Researcher: The target is an L,D-transpeptidase from Gammaproteobacteria, possibly just one domain of it, and the binder is a nanobody.

Target sequence: MPPAFARRCGRGLAPGAAWAPAVALCGALLLAPGQTAAAETWLLIDTGERVLQVMDGERAVHRFENIAIGRGGAASRRARGDTQTPLGTFRISSIREETRYHRFFGINYPALDDALRAHASGKIDDAELAAIRRAHELGREPPASTPLGGNIGIHGLGAGDPRVHEDFNWTDGCIALTNEQVDELSQWVRPRMIVVIR

Starting nanobody: QVQLQESGGGLVQPGGSLRLSCAASGSISSFFYMGWYRQDPGKGRELVALIFPDGQTMYAGSVKGRFTISRDNAKNTVYLEMSSLKPEDTAVYYCNAFRYNPDGIAESFWGQGTQVTVSS

A model of the two together, with the target as the first chain:
């Protein structure tokens, strides 16, 4: 793969991922209480502190330090090729092992609000917005081919140099962990799990 | 196989400057990054500087502000401009290029090294 393809984090099939049941506490009669508790774990990525936490409600139950993000830093309005990690709220859309990155947990970037802002500013057209909207309606990973890019996720180093990871935000926009950290993280990661990047 | 050839090392007094060059046998745009490492005898290689295809650069704290990495895509060459050199900068300097090939397998290429010696 030429470096231009490395602007995307990892390459993998993005099948329509099944999602975990929605966490809903609407009323006692229709909800199973245990499912709500199990579905409350989520990931909090603090790009400034370079930390990824596994959260249960508001409690951090595990913490991964010295994560790396995109070379362009974090931004609310990233575009394909700008090497920025997108801020916002996402869900896990794929879980796979990769020779390149050891493991890859894809997120459903761009979110619908990313797409709506990009459309309002003329960065994407009606067809591109419709494709992203449809992907979200179907619970699938949005297309990576729009000017917003895609293929954002959480992954390991694979055979990459740990020294580069230790000292720098080096990715094209993904969140990188060490191979050991991403193996440990895989114990919590589930389809549709909420991921907050701030 | 990509070959990397360093040049420009030598003996210099403290406070002096040197420019290292790394010529690649092919297009450098295919690499995820290129960079410079250095090594004292009996120690592991230390990362010095990286440059990415988009021109972004990164530096080890020990050289930040004194060293500058740059690239010339037309010559397929990466440079390390070293200024305000100190005795602790004495090392063999290695050029490195890293990429994932189309099959997703990591490839790391190294030059033979060039000696930099900083002493009075």

Where does the nanobody sit?

Modeller: On a site made mostly of loops. Its CDR2 gathers around target R71, binder L47 and L50 cover target V164 and F168, CDR1 reaches target W170, and CDR3 lies against target R100, Y101 and G160. Every structure and outcome here comes from a computer prediction, with nothing measured in a lab.

Researcher: Give me a verdict on the binder substitutions F32→Y/D103→E: tighter, looser or the same?

Modeller: About the same, as predicted. In CDR1, F32 rests against target A6 and W170. Tyrosine keeps W170, hydrogen-bonds to its backbone and trades A6 for target D172, with no evident benefit. Position 103 in CDR3 has no steady contact either way. The starting design remains the current lead.

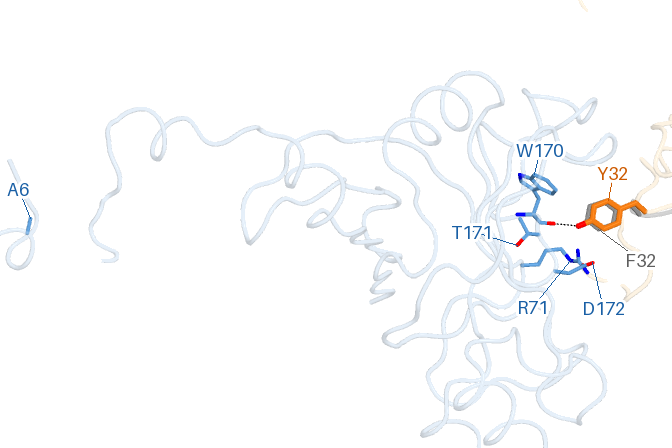
F32→Y near target R71, W170 and D172, with the old side chain gray, the new one orange and target residues blue. The close-ups each come from a single predicted structure, whose polar contacts are dashed; the text goes by what most predictions agree on, which may be fewer bonds.

Researcher: Could S29→D/Q56→E boost affinity?

Modeller: No, predicted binding falls sharply, with no reliable pose. S29 in CDR1 has no steady contact, while Q56 in CDR2 lies against target R71 and hydrogen-bonds to target T83. Glutamate removes the amide's hydrogen-bond donor, which may matter, but this round cannot separate the substitutions.

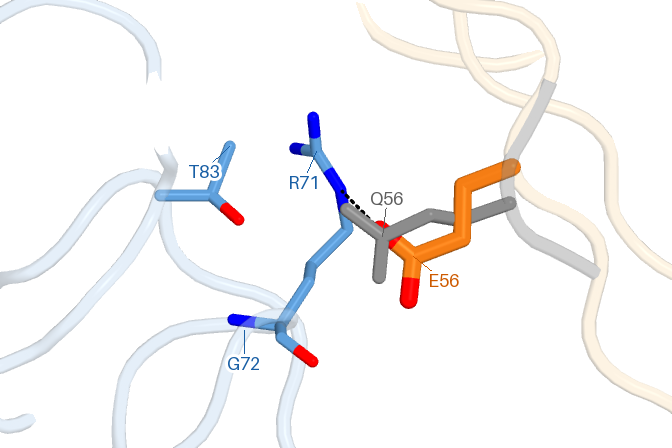
Q56→E beside target R71, G72 and T83.

Researcher: Is binding preserved with L50→F?

Modeller: No, it is predicted to be greatly reduced, and the nanobody cannot be placed with confidence. L50 in CDR2 nestles against target V164 and F168. Phenylalanine is also hydrophobic, so its larger, rigid ring is probably the wrong shape for that space.

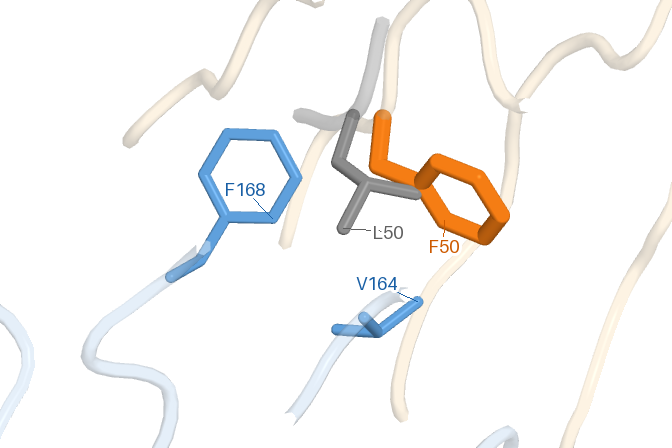
L50→F beside target V164 and F168.

Researcher: I'm deciding whether to order F31→Y. Does it bind better or worse than the current lead?

Modeller: Far worse in the prediction, with no dependable pose. F31 in CDR1 has no steady target contact, so the contacts don't explain why an added hydroxyl costs so much.

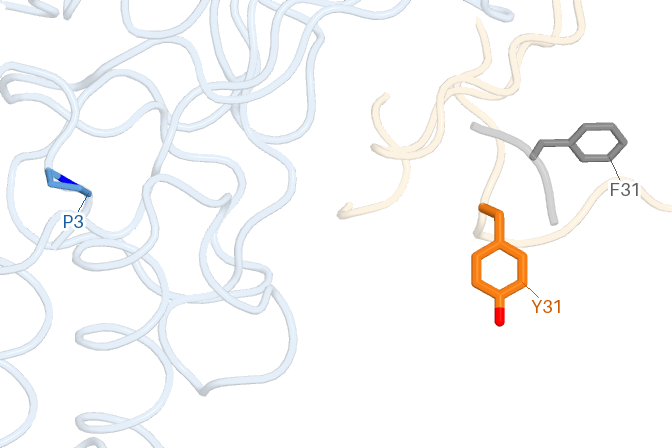
F31→Y with target P3.

Researcher: Can L50→I/G104→E out-bind the current lead?

Modeller: No, it is predicted to fall far short, and its placement is uncertain. Isoleucine branches closer to the backbone, which may spoil the fit against target V164 and F168. In CDR3, glutamate adds bulk and charge where glycine only grazes target T99 and R100. Either could be responsible.

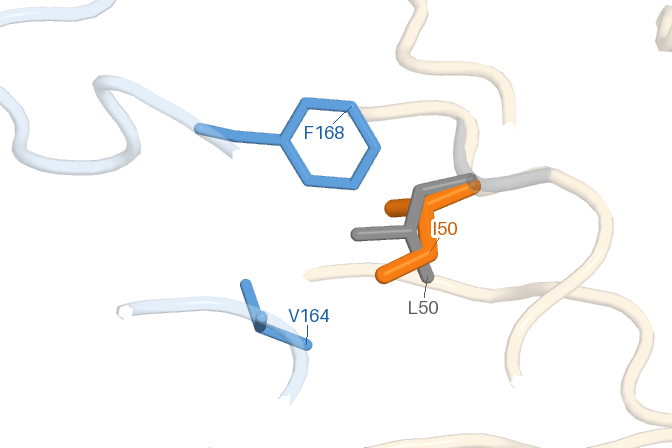
L50→I, laid onto the earlier design's pose, beside target V164 and F168.

Researcher: Quick question: does F32→Y/G104→F make it bind better?

Modeller: No, modelled binding is much worse, with no convincing pose. Tyrosine next to target W170 is tolerated in the first round, so suspicion falls on the bulky ring replacing glycine near target T99 and R100, though it isn't tested alone.

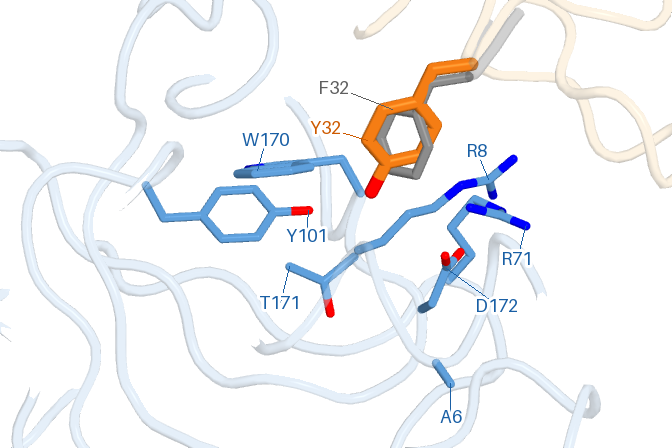
F32→Y amid target residues including R71, W170 and D172.

Researcher: What is the verdict on P102→G: tighter, looser or the same?

Modeller: Tighter, by prediction, so this becomes the current lead. Neither proline nor glycine at this CDR3 position touches the target steadily, so direct contacts don't explain the gain. Releasing proline's backbone constraint may let the loop settle more comfortably.

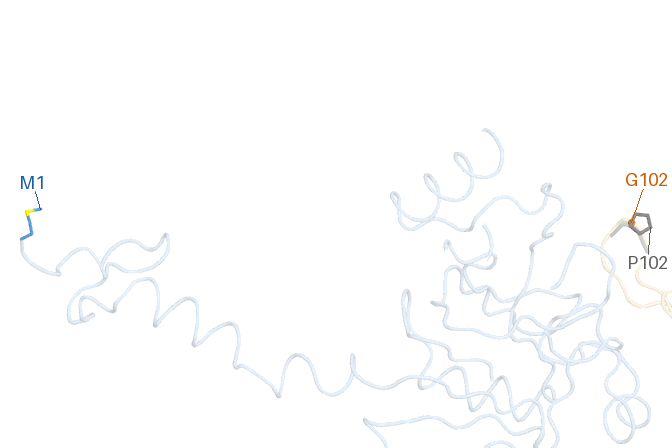
P102→G with target M1.

Researcher: Could F32→Y/G104→P boost affinity from there?

Modeller: No, it is expected to cut binding severely, and no trustworthy pose emerges. In the current lead, F32 leans on target W170 and G104 brushes target T99 and R100. Proline may force an unsuitable bend in CDR3, although its effect isn't isolated.

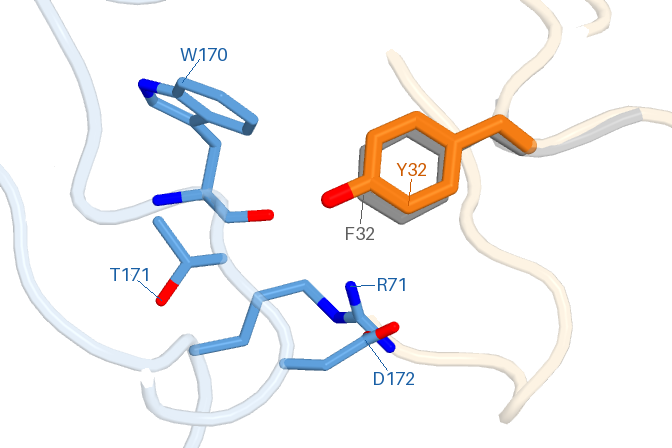
F32→Y, laid onto the earlier design's pose, near target R71, W170 and D172.

Researcher: Does F98→L/Y100→H preserve binding?

Modeller: No, predicted binding drops steeply, leaving the pose unresolved. In CDR3, F98 lies over target G160, while Y100 presses against target R100 and Y101 and hydrogen-bonds to the backbone of target R100 and L157. Leucine lacks the flat ring and histidine has less reach, so either may weaken this patch.

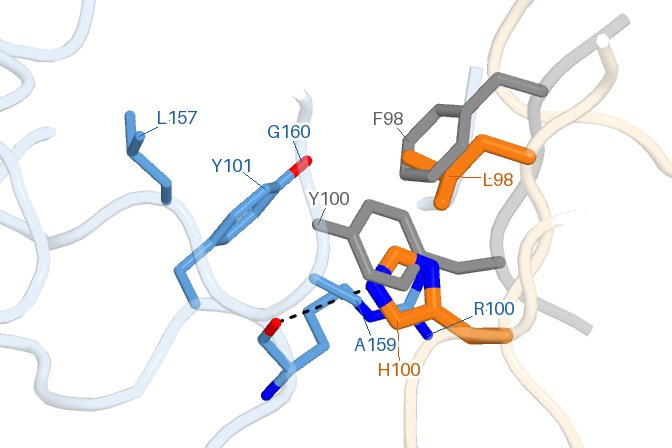
F98→L/Y100→H near target R100, Y101, L157 and G160.

Researcher: If I order F32→L/Y33→F, should I expect better or worse binding than the current lead?

Modeller: Expect much worse. F32 and Y33 in CDR1 contact target W170 and V164, respectively. The variant is modelled in a different pose, with L32 against target W42 and L44, and F33 against target W42, G57 and E58. Losing the ring at 32 or the hydroxyl at 33 may undermine the original fit.

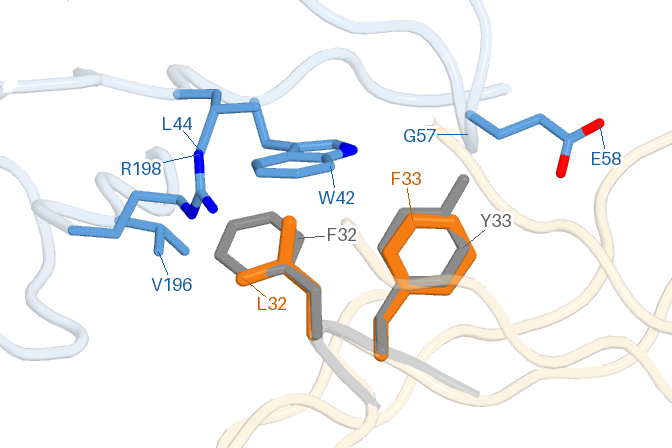
F32→L/Y33→F near target W42, L44, G57 and E58, with the old binder laid onto the new pose.

Researcher: Can Q56→H/Y59→T out-bind the current lead?

Modeller: Yes, it is predicted to, and both CDR2 substitutions are carried forward. Histidine stays against target R71 but gives up glutamine's hydrogen bond to target T83. Position 59 only skims target F168, before and after. A ring may suit arginine's flat guanidinium group, but neither substitution can take the credit alone.

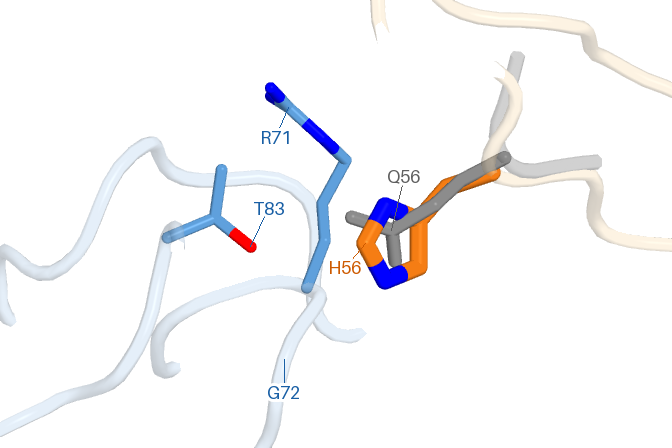
Q56→H beside target R71, G72 and T83.

Researcher: Does F32→Y/M58→G make it bind better?

Modeller: No, computed binding stays about level, so the current lead stands. Y32 keeps target W170 and adds hydrogen bonds to its backbone and to target R71 and D172. In CDR2, M58 touches target R71, F168 and N169, whereas glycine scarcely reaches F168. Binder L47 also picks up target R163. The gains and losses may cancel, or each may matter little.

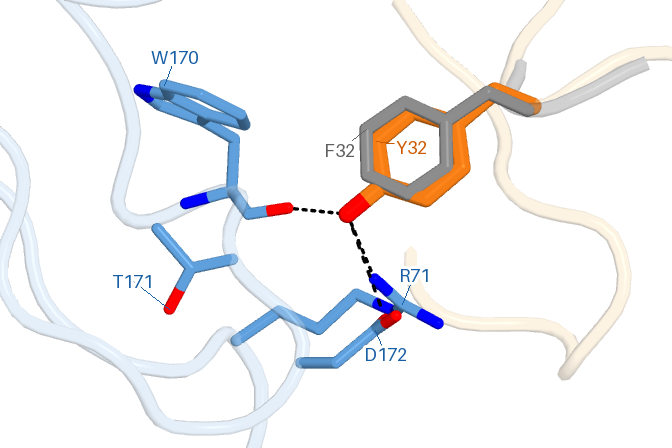
F32→Y beside target R71, W170, T171 and D172.

Researcher: Your verdict on L50→F/D54→E: tighter, looser or the same?

Modeller: Much looser, in the prediction. At 54 in CDR2, glutamate keeps aspartate's salt bridge to target R71 and also rests against that residue. F50 retains target V164 but loses target F168. Since L50→F is damaging alone in an earlier round, it is the likelier cause.

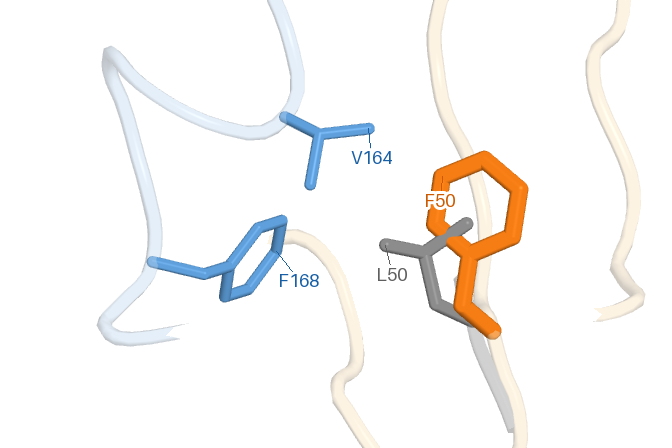
L50→F with target V164 and F168.

Researcher: Could D54→E/Y100→K boost affinity?

Modeller: No, a large loss is predicted. The salt bridge to target R71 again survives. K100 touches target R100 and hydrogen-bonds to target Y101, but loses tyrosine's bonds to the target backbone. That loss, plus a positive charge beside an arginine, could explain the drop, though E54 isn't cleared.

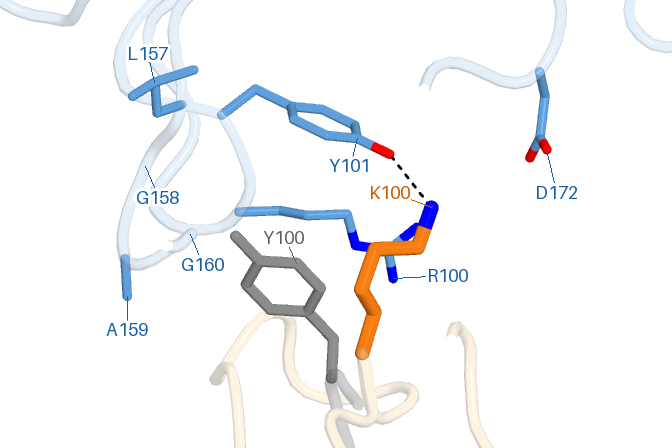
Y100→K among target residues including R100, Y101 and L157.

Researcher: Is binding preserved with M58→G alone?

Modeller: Yes, essentially preserved in the model, and the current lead is unchanged. Glycine again gives up target R71, N169 and most of the contact with F168, while binder L47 gains target R163. Methionine thus seems dispensable, and the similar result with F32→Y included suggests that tyrosine's extra hydrogen bonds add little.

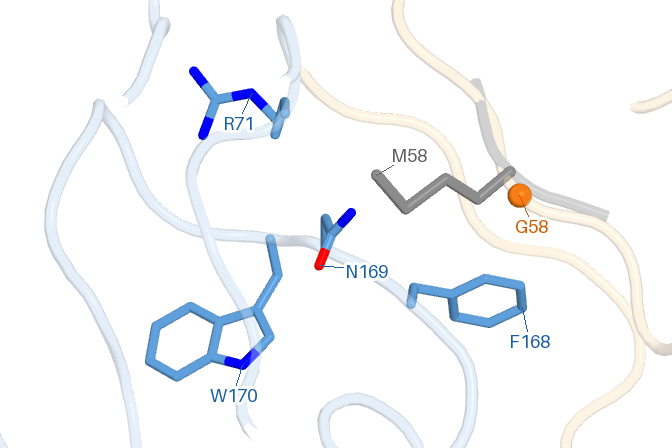
M58→G near target R71, F168, N169 and W170.

Researcher: I'm weighing an order for D54→Y. Better or worse than the current lead?

Modeller: Far worse, as modelled, with no credible pose. Aspartate's negative charge pairs with target R71. Tyrosine removes that charge and adds a bulky ring, and either change could disrupt CDR2's fit around the arginine.

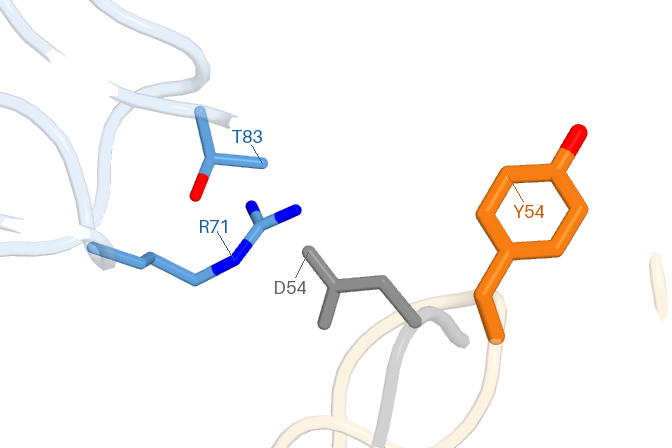
D54→Y beside target R71 and T83.

Researcher: Can F32→L/D54→T out-bind the current lead?

Modeller: No, predicted binding falls far short, and the nanobody finds no clear placement. Threonine is small but cannot form the salt bridge to target R71, and leucine removes the aromatic ring against target W170. Both losses plausibly contribute.

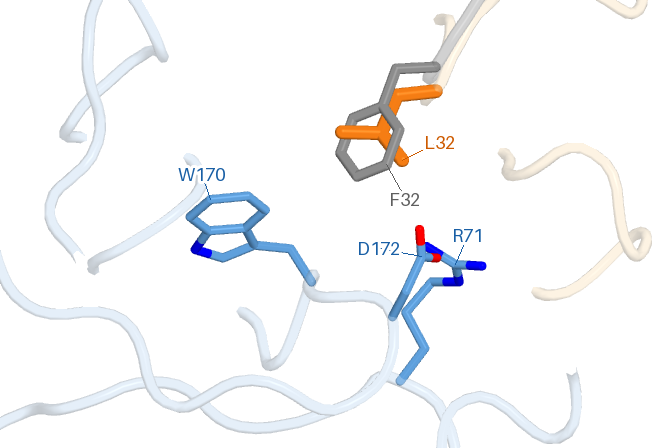
F32→L near target R71, W170 and D172.

Researcher: Does G104→L/I105→G make it bind better?

Modeller: Yes, predicted binding goes up, and both substitutions are kept. G104 only brushes target R100, whereas leucine lies against target E98 and T99. I105 has no steady contact, and its replacement lightly touches target R100. Binder D103 gains a backbone-to-backbone hydrogen bond with target R100, while binder Y100 loses its bond to that backbone. Glycine at 105 may give the loop freedom to seat the leucine, but their effects aren't separated.

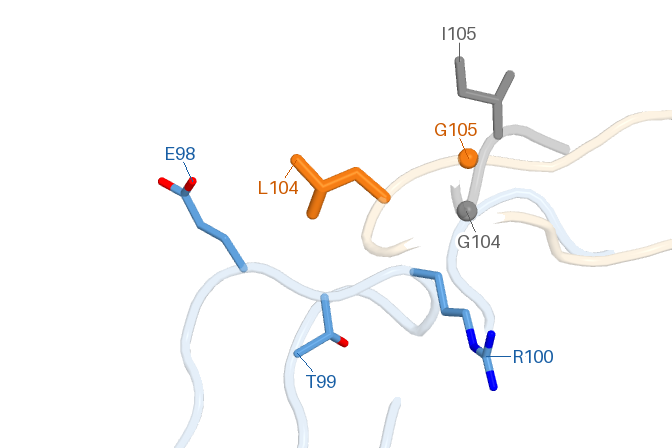
G104→L/I105→G beside target E98, T99 and R100.

Researcher: Which design is best overall?

Modeller: The one carrying Q56→H/Y59→T/P102→G/G104→L/I105→G. It is predicted to bind far better than the starting nanobody, with a confidently modelled interface.

Final sequence: QVQLQESGGGLVQPGGSLRLSCAASGSISSFFYMGWYRQDPGKGRELVALIFPDGHTMTAGSVKGRFTISRDNAKNTVYLEMSSLKPEDTAVYYCNAFRYNGDLGAESFWGQGTQVTVSS

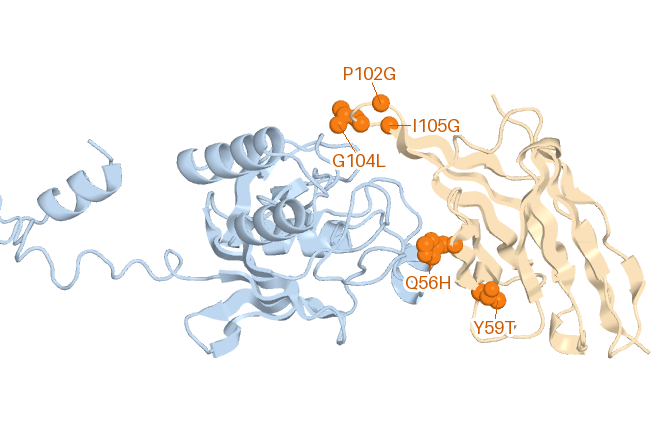
The whole final complex, with the target pale blue, the binder pale orange and side chains that differ from the start as orange spheres.

Researcher: So what does this target want from a binder?

Modeller: Around target R71, the predictions favor an acidic residue at binder position 54, flanked by F52 and H56. They favor leucine at 50 against target V164 and F168, a hydrophobic patch that binder Y33 and L47 help cover, and an aromatic ring at 32 against target W170. Binder F98 lies over target A159 and G160, and Y100 reaches the backbone of target L157. Framework Y37 and R45 hydrogen-bond to target D161 and R163, respectively, though no round tests them.

In CDR3, they favor glycine at 102, and leucine at 104 paired with glycine at 105. In that loop, the backbones of binder G102 and D103 hydrogen-bond to target R100.

They argue against phenylalanine at 50 and tyrosine at 31 or 54. Less certainly, since these appear only in pairs, they disfavor leucine at 32, threonine at 54, histidine or lysine at 100, and glutamate, phenylalanine or proline at 104. Extra hydrogen bonds from position 32 bring no clear predicted gain, and position 58 can lose its side chain at little predicted cost.